A binder for this site on a LytTR family transcriptional regulator from Lacihabitans faced a mixed chemical problem: leucine and phenylalanine side chains lay among charged helical residues and the polar backbone of loops and strands. Burying nonpolar surface generally pays, whereas burying a polar group costs energy unless it finds a partner. All structures and binding effects described here were computed, and none was measured.

Target sequence: MKTKTREIVPNEIIHLVADINYTTIYFKDGTSFYSSYALGHFEKKHKLPSNFLRINRSIIINTDFLGKVKNEAGKMYAYLQNGNCFKISRRRTFLFSEFD

Starting nanobody (VHH) sequence: QVQLVESGGGLVQAGGSLRLSCAASGSILRFVRRGWYRQAPGKQRELVAAILSSRFIKYADSVKGRFTISRDNAKNTVYLQMNSLKPGDTAVYYCNLGSVGYEDDPEYWGQGTQVTVSS

This is the structural model for those sequences.
Amino acid sequence: MKTKTREIVPNEIIHLVADINYTTIYFKDGTSFYSSYALGHFEKKHKLPSNFLRINRSIIINTDFLGKVKNEAGKMYAYLQNGNCFKISRRRTFLFSEFD
Amino acid sequence: QVQLVESGGGLVQAGGSLRLSCAASGSILRFVRRGWYRQAPGKQRELVAAILSSRFIKYADSVKGRFTISRDNAKNTVYLQMNSLKPGDTAVYYCNLGSVGYEDDPEYWGQGTQVTVSS
Repeated sequence: MKTKTREIVPNEIIHLVADINYTTIYFKDGTSFYSSYALGHFEKKHKLPSNFLRINRSIIINTDFLGKVKNEAGKMYAYLQNGNCFKISRRRTFLFSEFD
Repeated sequence: QVQLVESGGGLVQAGGSLRLSCAASGSILRFVRRGWYRQAPGKQRELVAAILSSRFIKYADSVKGRFTISRDNAKNTVYLQMNSLKPGDTAVYYCNLGSVGYEDDPEYWGQGTQVTVSS
């Protein structure tokens, strides 16, 4: 876990990943930061700009770095510009239905 | 609850322009998907444009190149700039907002604004 005082600039964040009671924040430069807040904290109360979207239990993505959305074998996936790929939960697929 | 107010409709000559706006009020929800739909008399409601992000925008083929969807997150507002209007664009235009908040309804519709394009 990185233990550093890093100013978090939202436009540098690619995605956030839940780790039980912690959140790993991944940046476009390939570095990461461990936060003591759970993922739900970032989703609520305008902690992140509206271009951030929770796509499943574990993942919030920055849609500014979303490369494509694909339906593969009946499941929908978000591909980020850095090549990372995450499943979109069934309850969230309605947000993407006009774009695949 | 969330209230959606469309504005900017009206009567315009063919070749003219209108700018529709849809403002959300009464909620602190974050709207992540925004769209415009239209319905002409006797026809089914159809998608005109939808925006998820600056990179994920969809237009109906009939409006591509003429209409532009945009958003203002600070004002919870979505816009539709309509250029080179044709009589076939005559319809009631509805905004649609999708949310991921804790509300009972993840999707909201406006009441509609009439656009009439005369020859």

Numbering ran sequentially along each chain, without an antibody scheme. In the starting model, the binder's CDR1 lay by target Ser50 and Leu53, CDR2 reached Thr63, Leu66 to Val69 and Phe99, and CDR3 met the helix bearing Arg92, Phe94 and Leu95. A script chose the mutations and built each candidate from the current lead, the best binder design up to that point.

Candidate 1 carried P106W, replacing a CDR3 proline that rested on target Phe94. The mutation was predicted to render the binder more potent at binding the target, and it was kept. Trp106 only grazed Phe94, but binder Asp105 now packed against that ring and formed a salt bridge with target Arg92, while binder Tyr37 settled against target Glu98. Removing the rigid proline may have let the loop position its aspartate better.

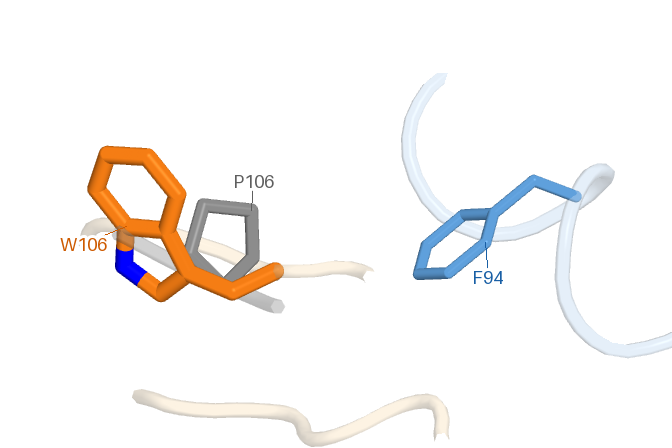
P106W beside target Phe94, with the old side chain in gray, the new one in orange and the target in blue. Each close-up shows one of several predicted models, with close polar atoms joined by dashes; only those that persist from model to model count as bonds in the text.

Candidate 2 carried R55S/S99A. In CDR2, Arg55 had leaned on target Asp64, and in CDR3, Ser99 had skimmed target Phe94. When introduced into the current lead, the pair improved predicted binding, and both were carried forward. Ser55 hydrogen-bonded to the Asp64 backbone, while Ala99 stayed peripheral and binder Val100 lost contact with target Leu53. A short hydroxyl side chain plausibly suited the target loop, although neither mutation was tested alone.

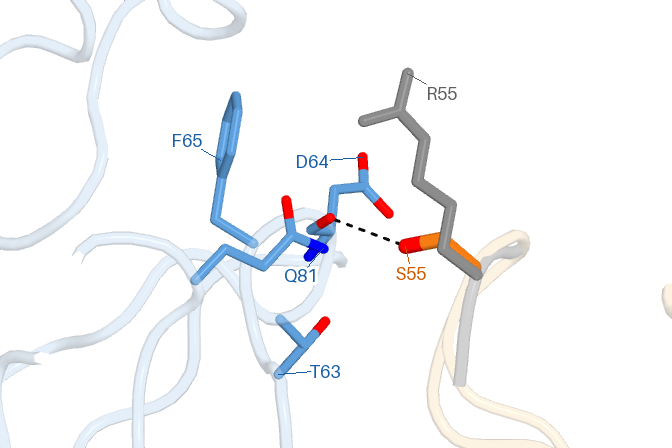
R55S with target Thr63, Asp64, Phe65 and Gln81.

Candidate 3 placed G101R in CDR3, where the glycine had brushed target Arg91. The variant was predicted to lose affinity and was set aside. Arg101 found no lasting partner, perhaps because a positive charge was unwelcome near target Arg91 and Arg92, or because the loop needed glycine's flexibility.

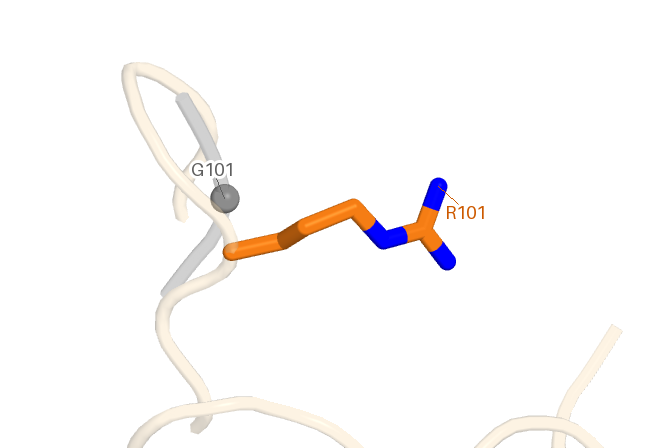
G101R, with no target residue near enough to be drawn.

Candidate 4 introduced L52I at a CDR2 leucine lying against target Phe96 and Phe99. This made the binder more potent in the model and became the current lead. Ile52 held both aromatic contacts and added target Thr63. Branching closer to the backbone probably filled the space better with the same nonpolar volume.

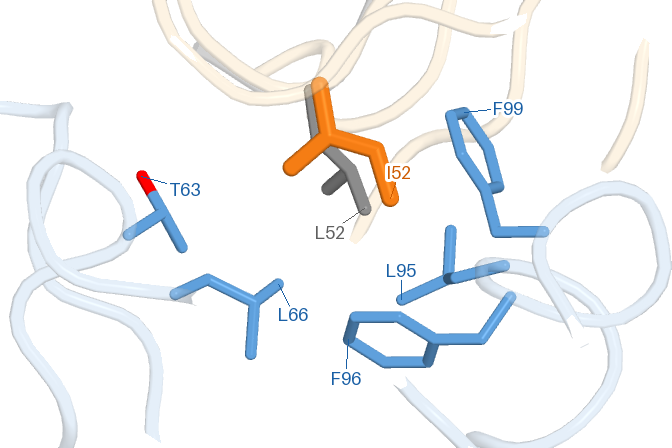
L52I among target Thr63, Leu66, Leu95, Phe96 and Phe99.

Candidate 5 combined I52T/S55M/G98Y. Ile52 had touched target Thr63, Phe96 and Phe99, Ser55 had bonded to the Asp64 backbone, and CDR3 Gly98 had just reached target Phe94 and Leu95. Together the mutations greatly impaired predicted binding and were dropped. No reliable pose emerged. Polarity beside the phenylalanines, loss of the serine hydroxyl and crowding by tyrosine were all possible causes.

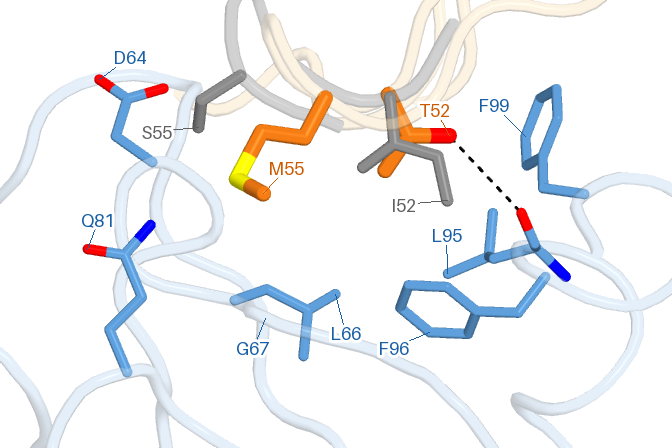
I52T/S55M with target residues including Asp64, Leu66, Phe96 and Phe99.

Candidate 6 carried R30K/Y102E. CDR1 Arg30 had rested on target Ser50 and hydrogen-bonded to the backbone of Ser50 and Phe52, while CDR3 Tyr102 had grazed target Arg91. The variant was expected to keep about the affinity of the current lead, and it was not adopted. Lys30 preserved the Ser50 packing and the Phe52 bond. Glu102 hardly reached Arg91, so the opposite charges apparently formed no useful pair.

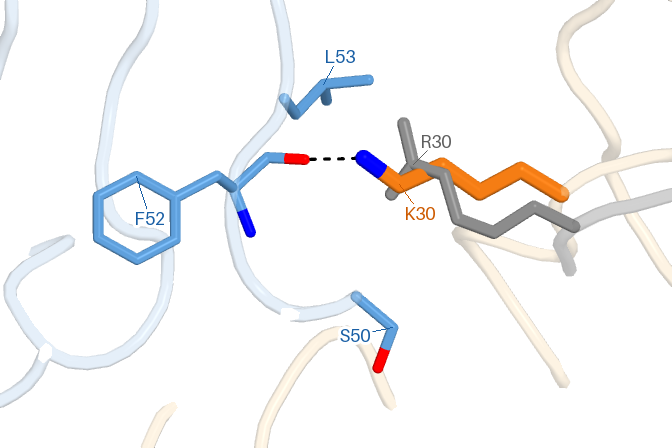
R30K with target Ser50, Phe52 and Leu53.

Candidate 7 combined R30K/V32A/W106A. Arg30 had engaged target Ser50 and Phe52, its CDR1 neighbor Val32 had lain against target Leu53 and Leu95, and Trp106 had skimmed target Phe94. The set rendered the binder more potent in the prediction, and all three were kept. Lys30 bonded to the Phe52 backbone, both alanines retained their predecessors' contacts, and binder Val100 gained packing against Leu95. Smaller side chains may have allowed closer seating. No single mutation could be credited, but the tryptophan ring appeared dispensable.

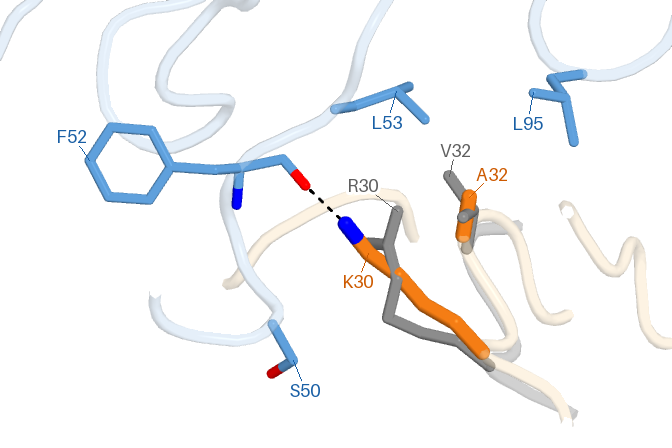
R30K/V32A with target Ser50, Phe52, Leu53 and Leu95.

Candidate 8 introduced F56Y at the CDR2 ring that lay across target Leu66, Gly67, Lys68, Val69 and Phe99. In this binder, the mutation severely impaired computed binding and was rejected. Tyr56 kept all those contacts and even hydrogen-bonded to the Val69 backbone, so the contacts did not explain the loss. Stripping water from the hydroxyl may have cost more than the bond returned.

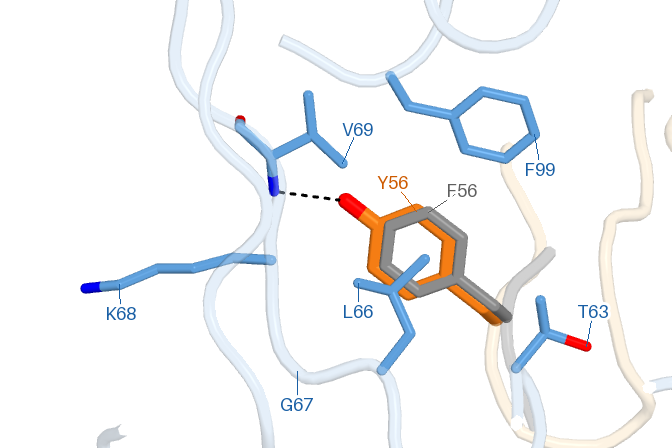
F56Y with target Thr63, Leu66 to Val69 and Phe99.

Candidate 9 carried S54Y, at a CDR2 serine in marginal contact with target Asp64. The variant was predicted to lose much affinity, leaving the current lead in place. Tyr54 made the same faint contact, which offered no explanation. A bulky ring might have disturbed the shape of the loop.

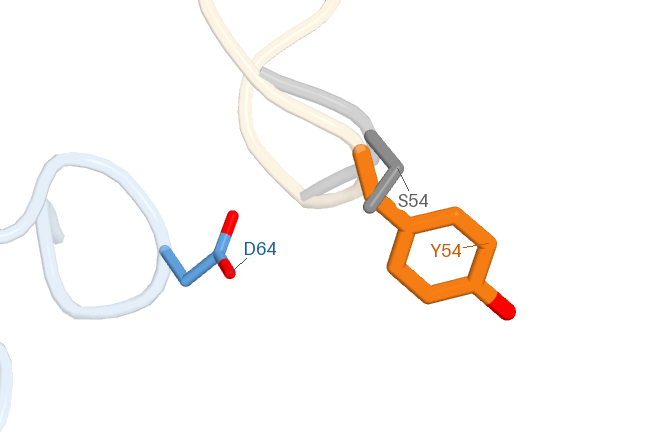
S54Y beside target Asp64.

Candidate 10 carried A32Y/S55N. Ala32 had sat against target Leu53 and Leu95, and Ser55 had bonded to the target's Asp64 backbone. The pair made the modelled binder less potent and was discarded. Tyr32 left Leu95, packing against target Phe52 and Leu53 and bonding to the Phe52 backbone. Asn55 kept the Asp64 bond, and binder Tyr102 reached target Lys44. The larger residues possibly shifted the fit unfavorably despite these added contacts.

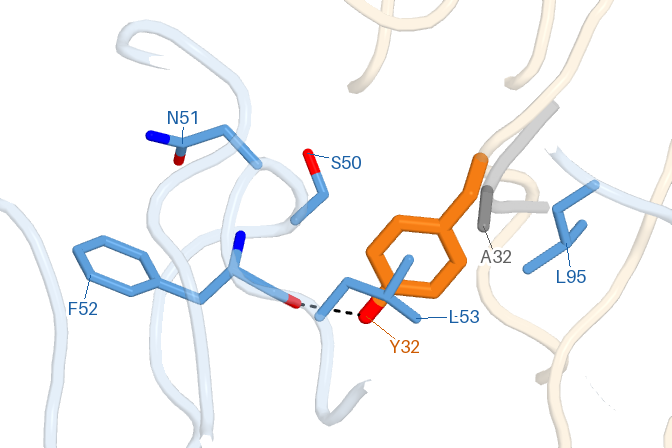
A32Y with target Ser50 to Leu53 and Leu95.

Candidate 11 introduced S55G at the serine bonded to the backbone of target Asp64. Placed in the current lead, it sharply impaired predicted binding and was not kept. Gly55 scarcely touched Asp64. Binder Ser53 and Asn73 also lost their hydrogen bonds to target Thr63 and Ser50, respectively, and binder Phe56 slipped off target Val69. The serine therefore seemed to organize CDR2 as well as supply a bond.

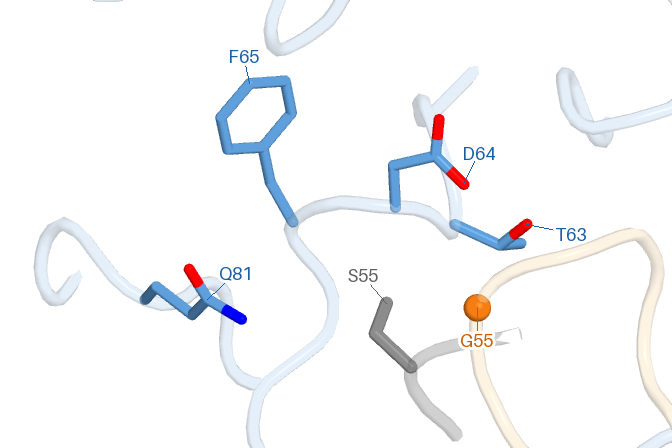
S55G with target Thr63, Asp64, Phe65 and Gln81.

Candidate 12 carried F56A/D104Y. Phe56 had covered target Leu66 to Val69 and Phe99, whereas CDR3 Asp104 had only brushed target Arg91. The variant was computed to lose a great deal of affinity and was dropped. Ala56 retained Phe99 alone and Tyr104 had no stable partner, although binder Ser55 gained packing against target Asp64. The missing ring was the likeliest cause, but its effect was not isolated.

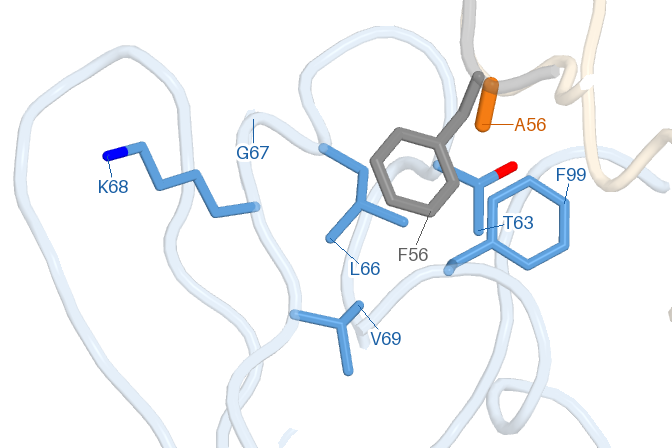
F56A with target Thr63, Leu66 to Val69 and Phe99.

Candidate 13 placed S53D in CDR2, where the serine had nestled against target Thr63 and hydrogen-bonded to its backbone. The mutation was predicted to render the binder far less potent, and the current lead stood. The complex could not be modelled with confidence. A carboxylate would probably be costly to bury here and might be repelled by target Asp64.

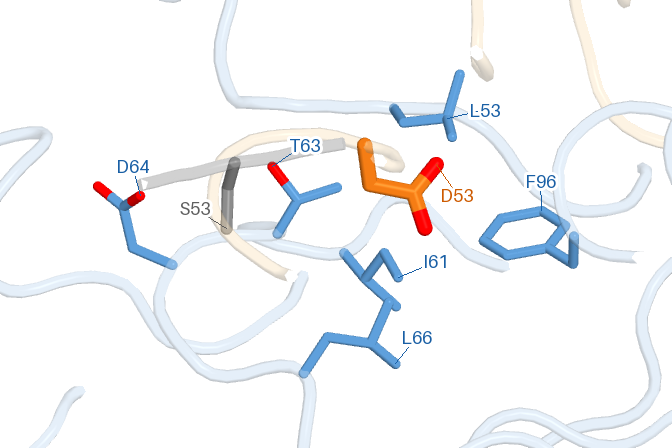
S53D laid onto the earlier design's pose, with target residues including Leu53, Thr63, Asp64 and Phe96.

Candidate 14 carried S53T/D105I. Ser53 had bonded to target Thr63, while Asp105 had formed salt bridges with target Arg91 and Arg92 and rested on Phe94. When introduced together, the mutations strongly impaired modelled binding, and neither was kept. Thr53 touched target Asn51 and Thr63 without the hydrogen bond, and Ile105 kept its neighbors without the salt bridges. Binder Ser55 lost its bond to target Asp64 and binder Val100 left Arg92, though binder Tyr102 met target Lys44. Packing apparently could not replace the polar pairings.

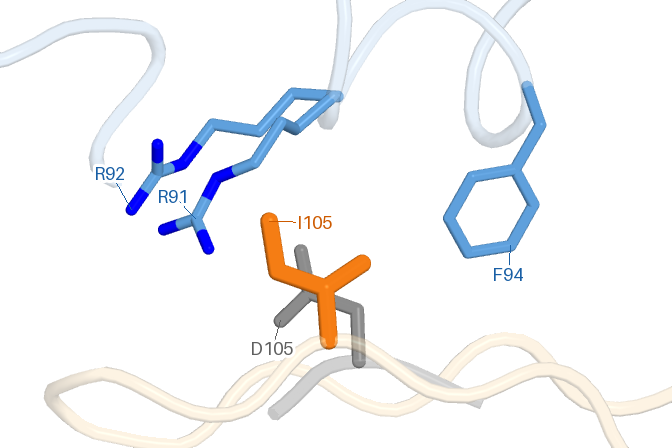
D105I with target Arg91, Arg92 and Phe94.

Candidate 15 introduced S54H at the serine that grazed target Asp64. The variant was expected to lose affinity and was set aside. His54 packed against Asp64 and hydrogen-bonded to it, gains that did not account for the outcome. As with tyrosine, a ring may have suited this part of the loop less well than a small residue.

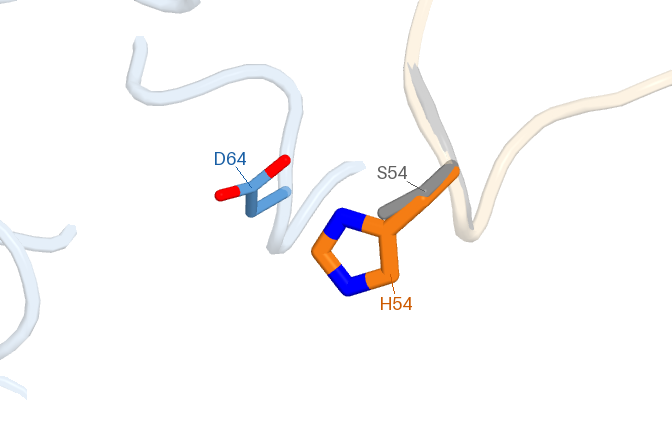
S54H beside target Asp64.

Candidate 16 carried R33L/A50M. CDR1 Arg33 had bonded to the backbone of target Phe94 and lain along Leu95, and CDR2 Ala50 had touched target Phe99. The pair left the binder much less potent in the prediction and was rejected. Both new residues kept the packing, but the hydrogen bond vanished, and binder Lys58 replaced binder Tyr37 in packing against target Glu98. The lost bond, crowding by methionine or both could have been responsible.

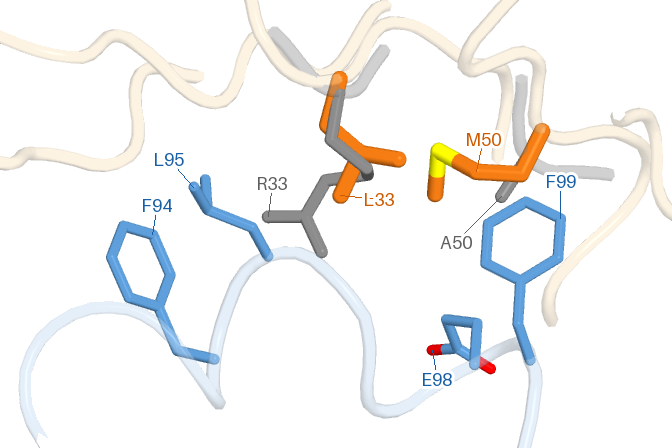
R33L/A50M with target Phe94, Leu95, Glu98 and Phe99.

Candidate 17 combined I51L/S55F/F56V in CDR2. Ile51 had skimmed target Phe99, Ser55 had bonded to target Asp64, and Phe56 had spanned target Leu66 to Val69 and Phe99. In the current lead, these mutations greatly impaired predicted binding and were discarded. With no trustworthy pose, the cause could only be inferred: the loop had given up both its serine hydroxyl at 55 and its ring at 56.

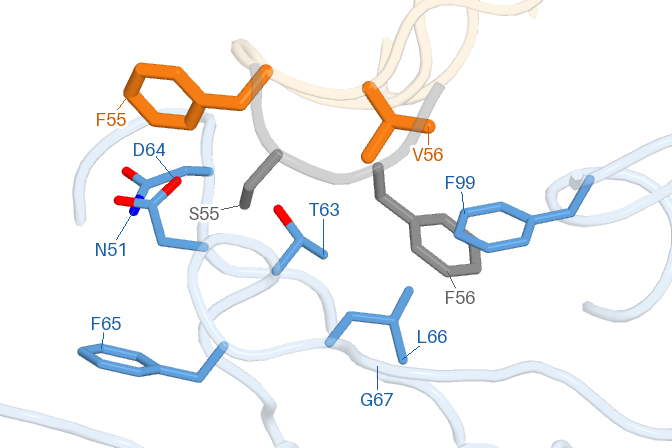
S55F/F56V with target residues including Thr63, Asp64, Leu66 and Phe99.

Candidate 18 carried the reversion K30R, at the lysine that touched target Ser50 and bonded to the Phe52 backbone. The variant was predicted to keep roughly the same affinity, and lysine stayed. Arg30 packed against Ser50 without the hydrogen bond, suggesting that this bond mattered little and either basic residue served.

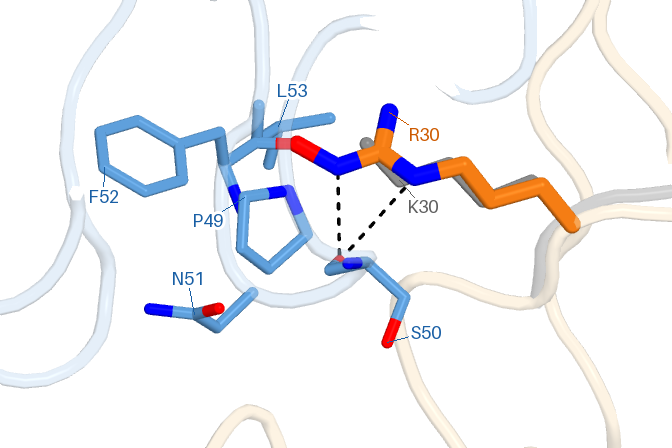
K30R with target Pro49 to Leu53.

Candidate 19 placed G98A/E103D in CDR3. Gly98 had lightly touched target Phe94 and Leu95, and Glu103 had grazed target Arg91. The pair rendered the modelled binder neither more nor less potent and was not adopted. Ala98 packed against Phe94, while Asp103 had no persistent contact. Binder Arg33 traded Phe94 and Leu95 for target Phe99, and binder Asn73 lost its bond to target Ser50. Gains and losses may have cancelled.

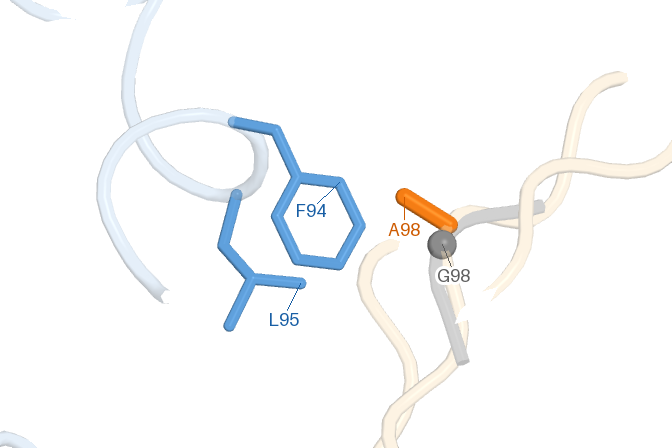
G98A with target Phe94 and Leu95.

The best design overall was candidate 7, which differed from the start by R30K/V32A/L52I/R55S/S99A/P106A. Its predicted binding was far better than that of the starting nanobody, and its interface was modelled with confidence.

Final sequence: QVQLVESGGGLVQAGGSLRLSCAASGSILKFARRGWYRQAPGKQRELVAAIISSSFIKYADSVKGRFTISRDNAKNTVYLQMNSLKPGDTAVYYCNLGAVGYEDDAEYWGQGTQVTVSS

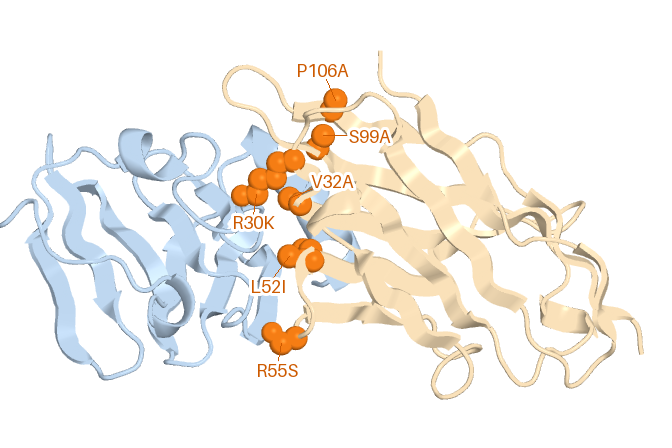
The whole final complex, with the target in pale blue, the binder in pale orange and the side chains that differ from the start as orange spheres.

The predictions favored a binder anchored by a closely fitted CDR2: Phe56 across target Leu66 to Val69 and Phe99, branched nonpolar Ile52 against target Thr63, Phe96 and Phe99, and small polar Ser53 and Ser55 bonded to the target backbone at Thr63 and Asp64. Along the helix, the favored design paired acidic Asp105 with target Arg91 and Arg92, Val100 and Arg33 with target Leu95, and framework Tyr37 with target Glu98, although these binder residues were never varied alone. It had small residues at binder positions 32, 50, 54 and 101, accepted lysine or arginine at 30, and did better without proline at 106. The predictions argued against adding a hydroxyl or removing the ring at 56, and against aspartate at 53, rings at 54, glycine at 55 and arginine at 101. Overall they favored compact side chains that preserved the existing fit over larger ones that merely added contacts.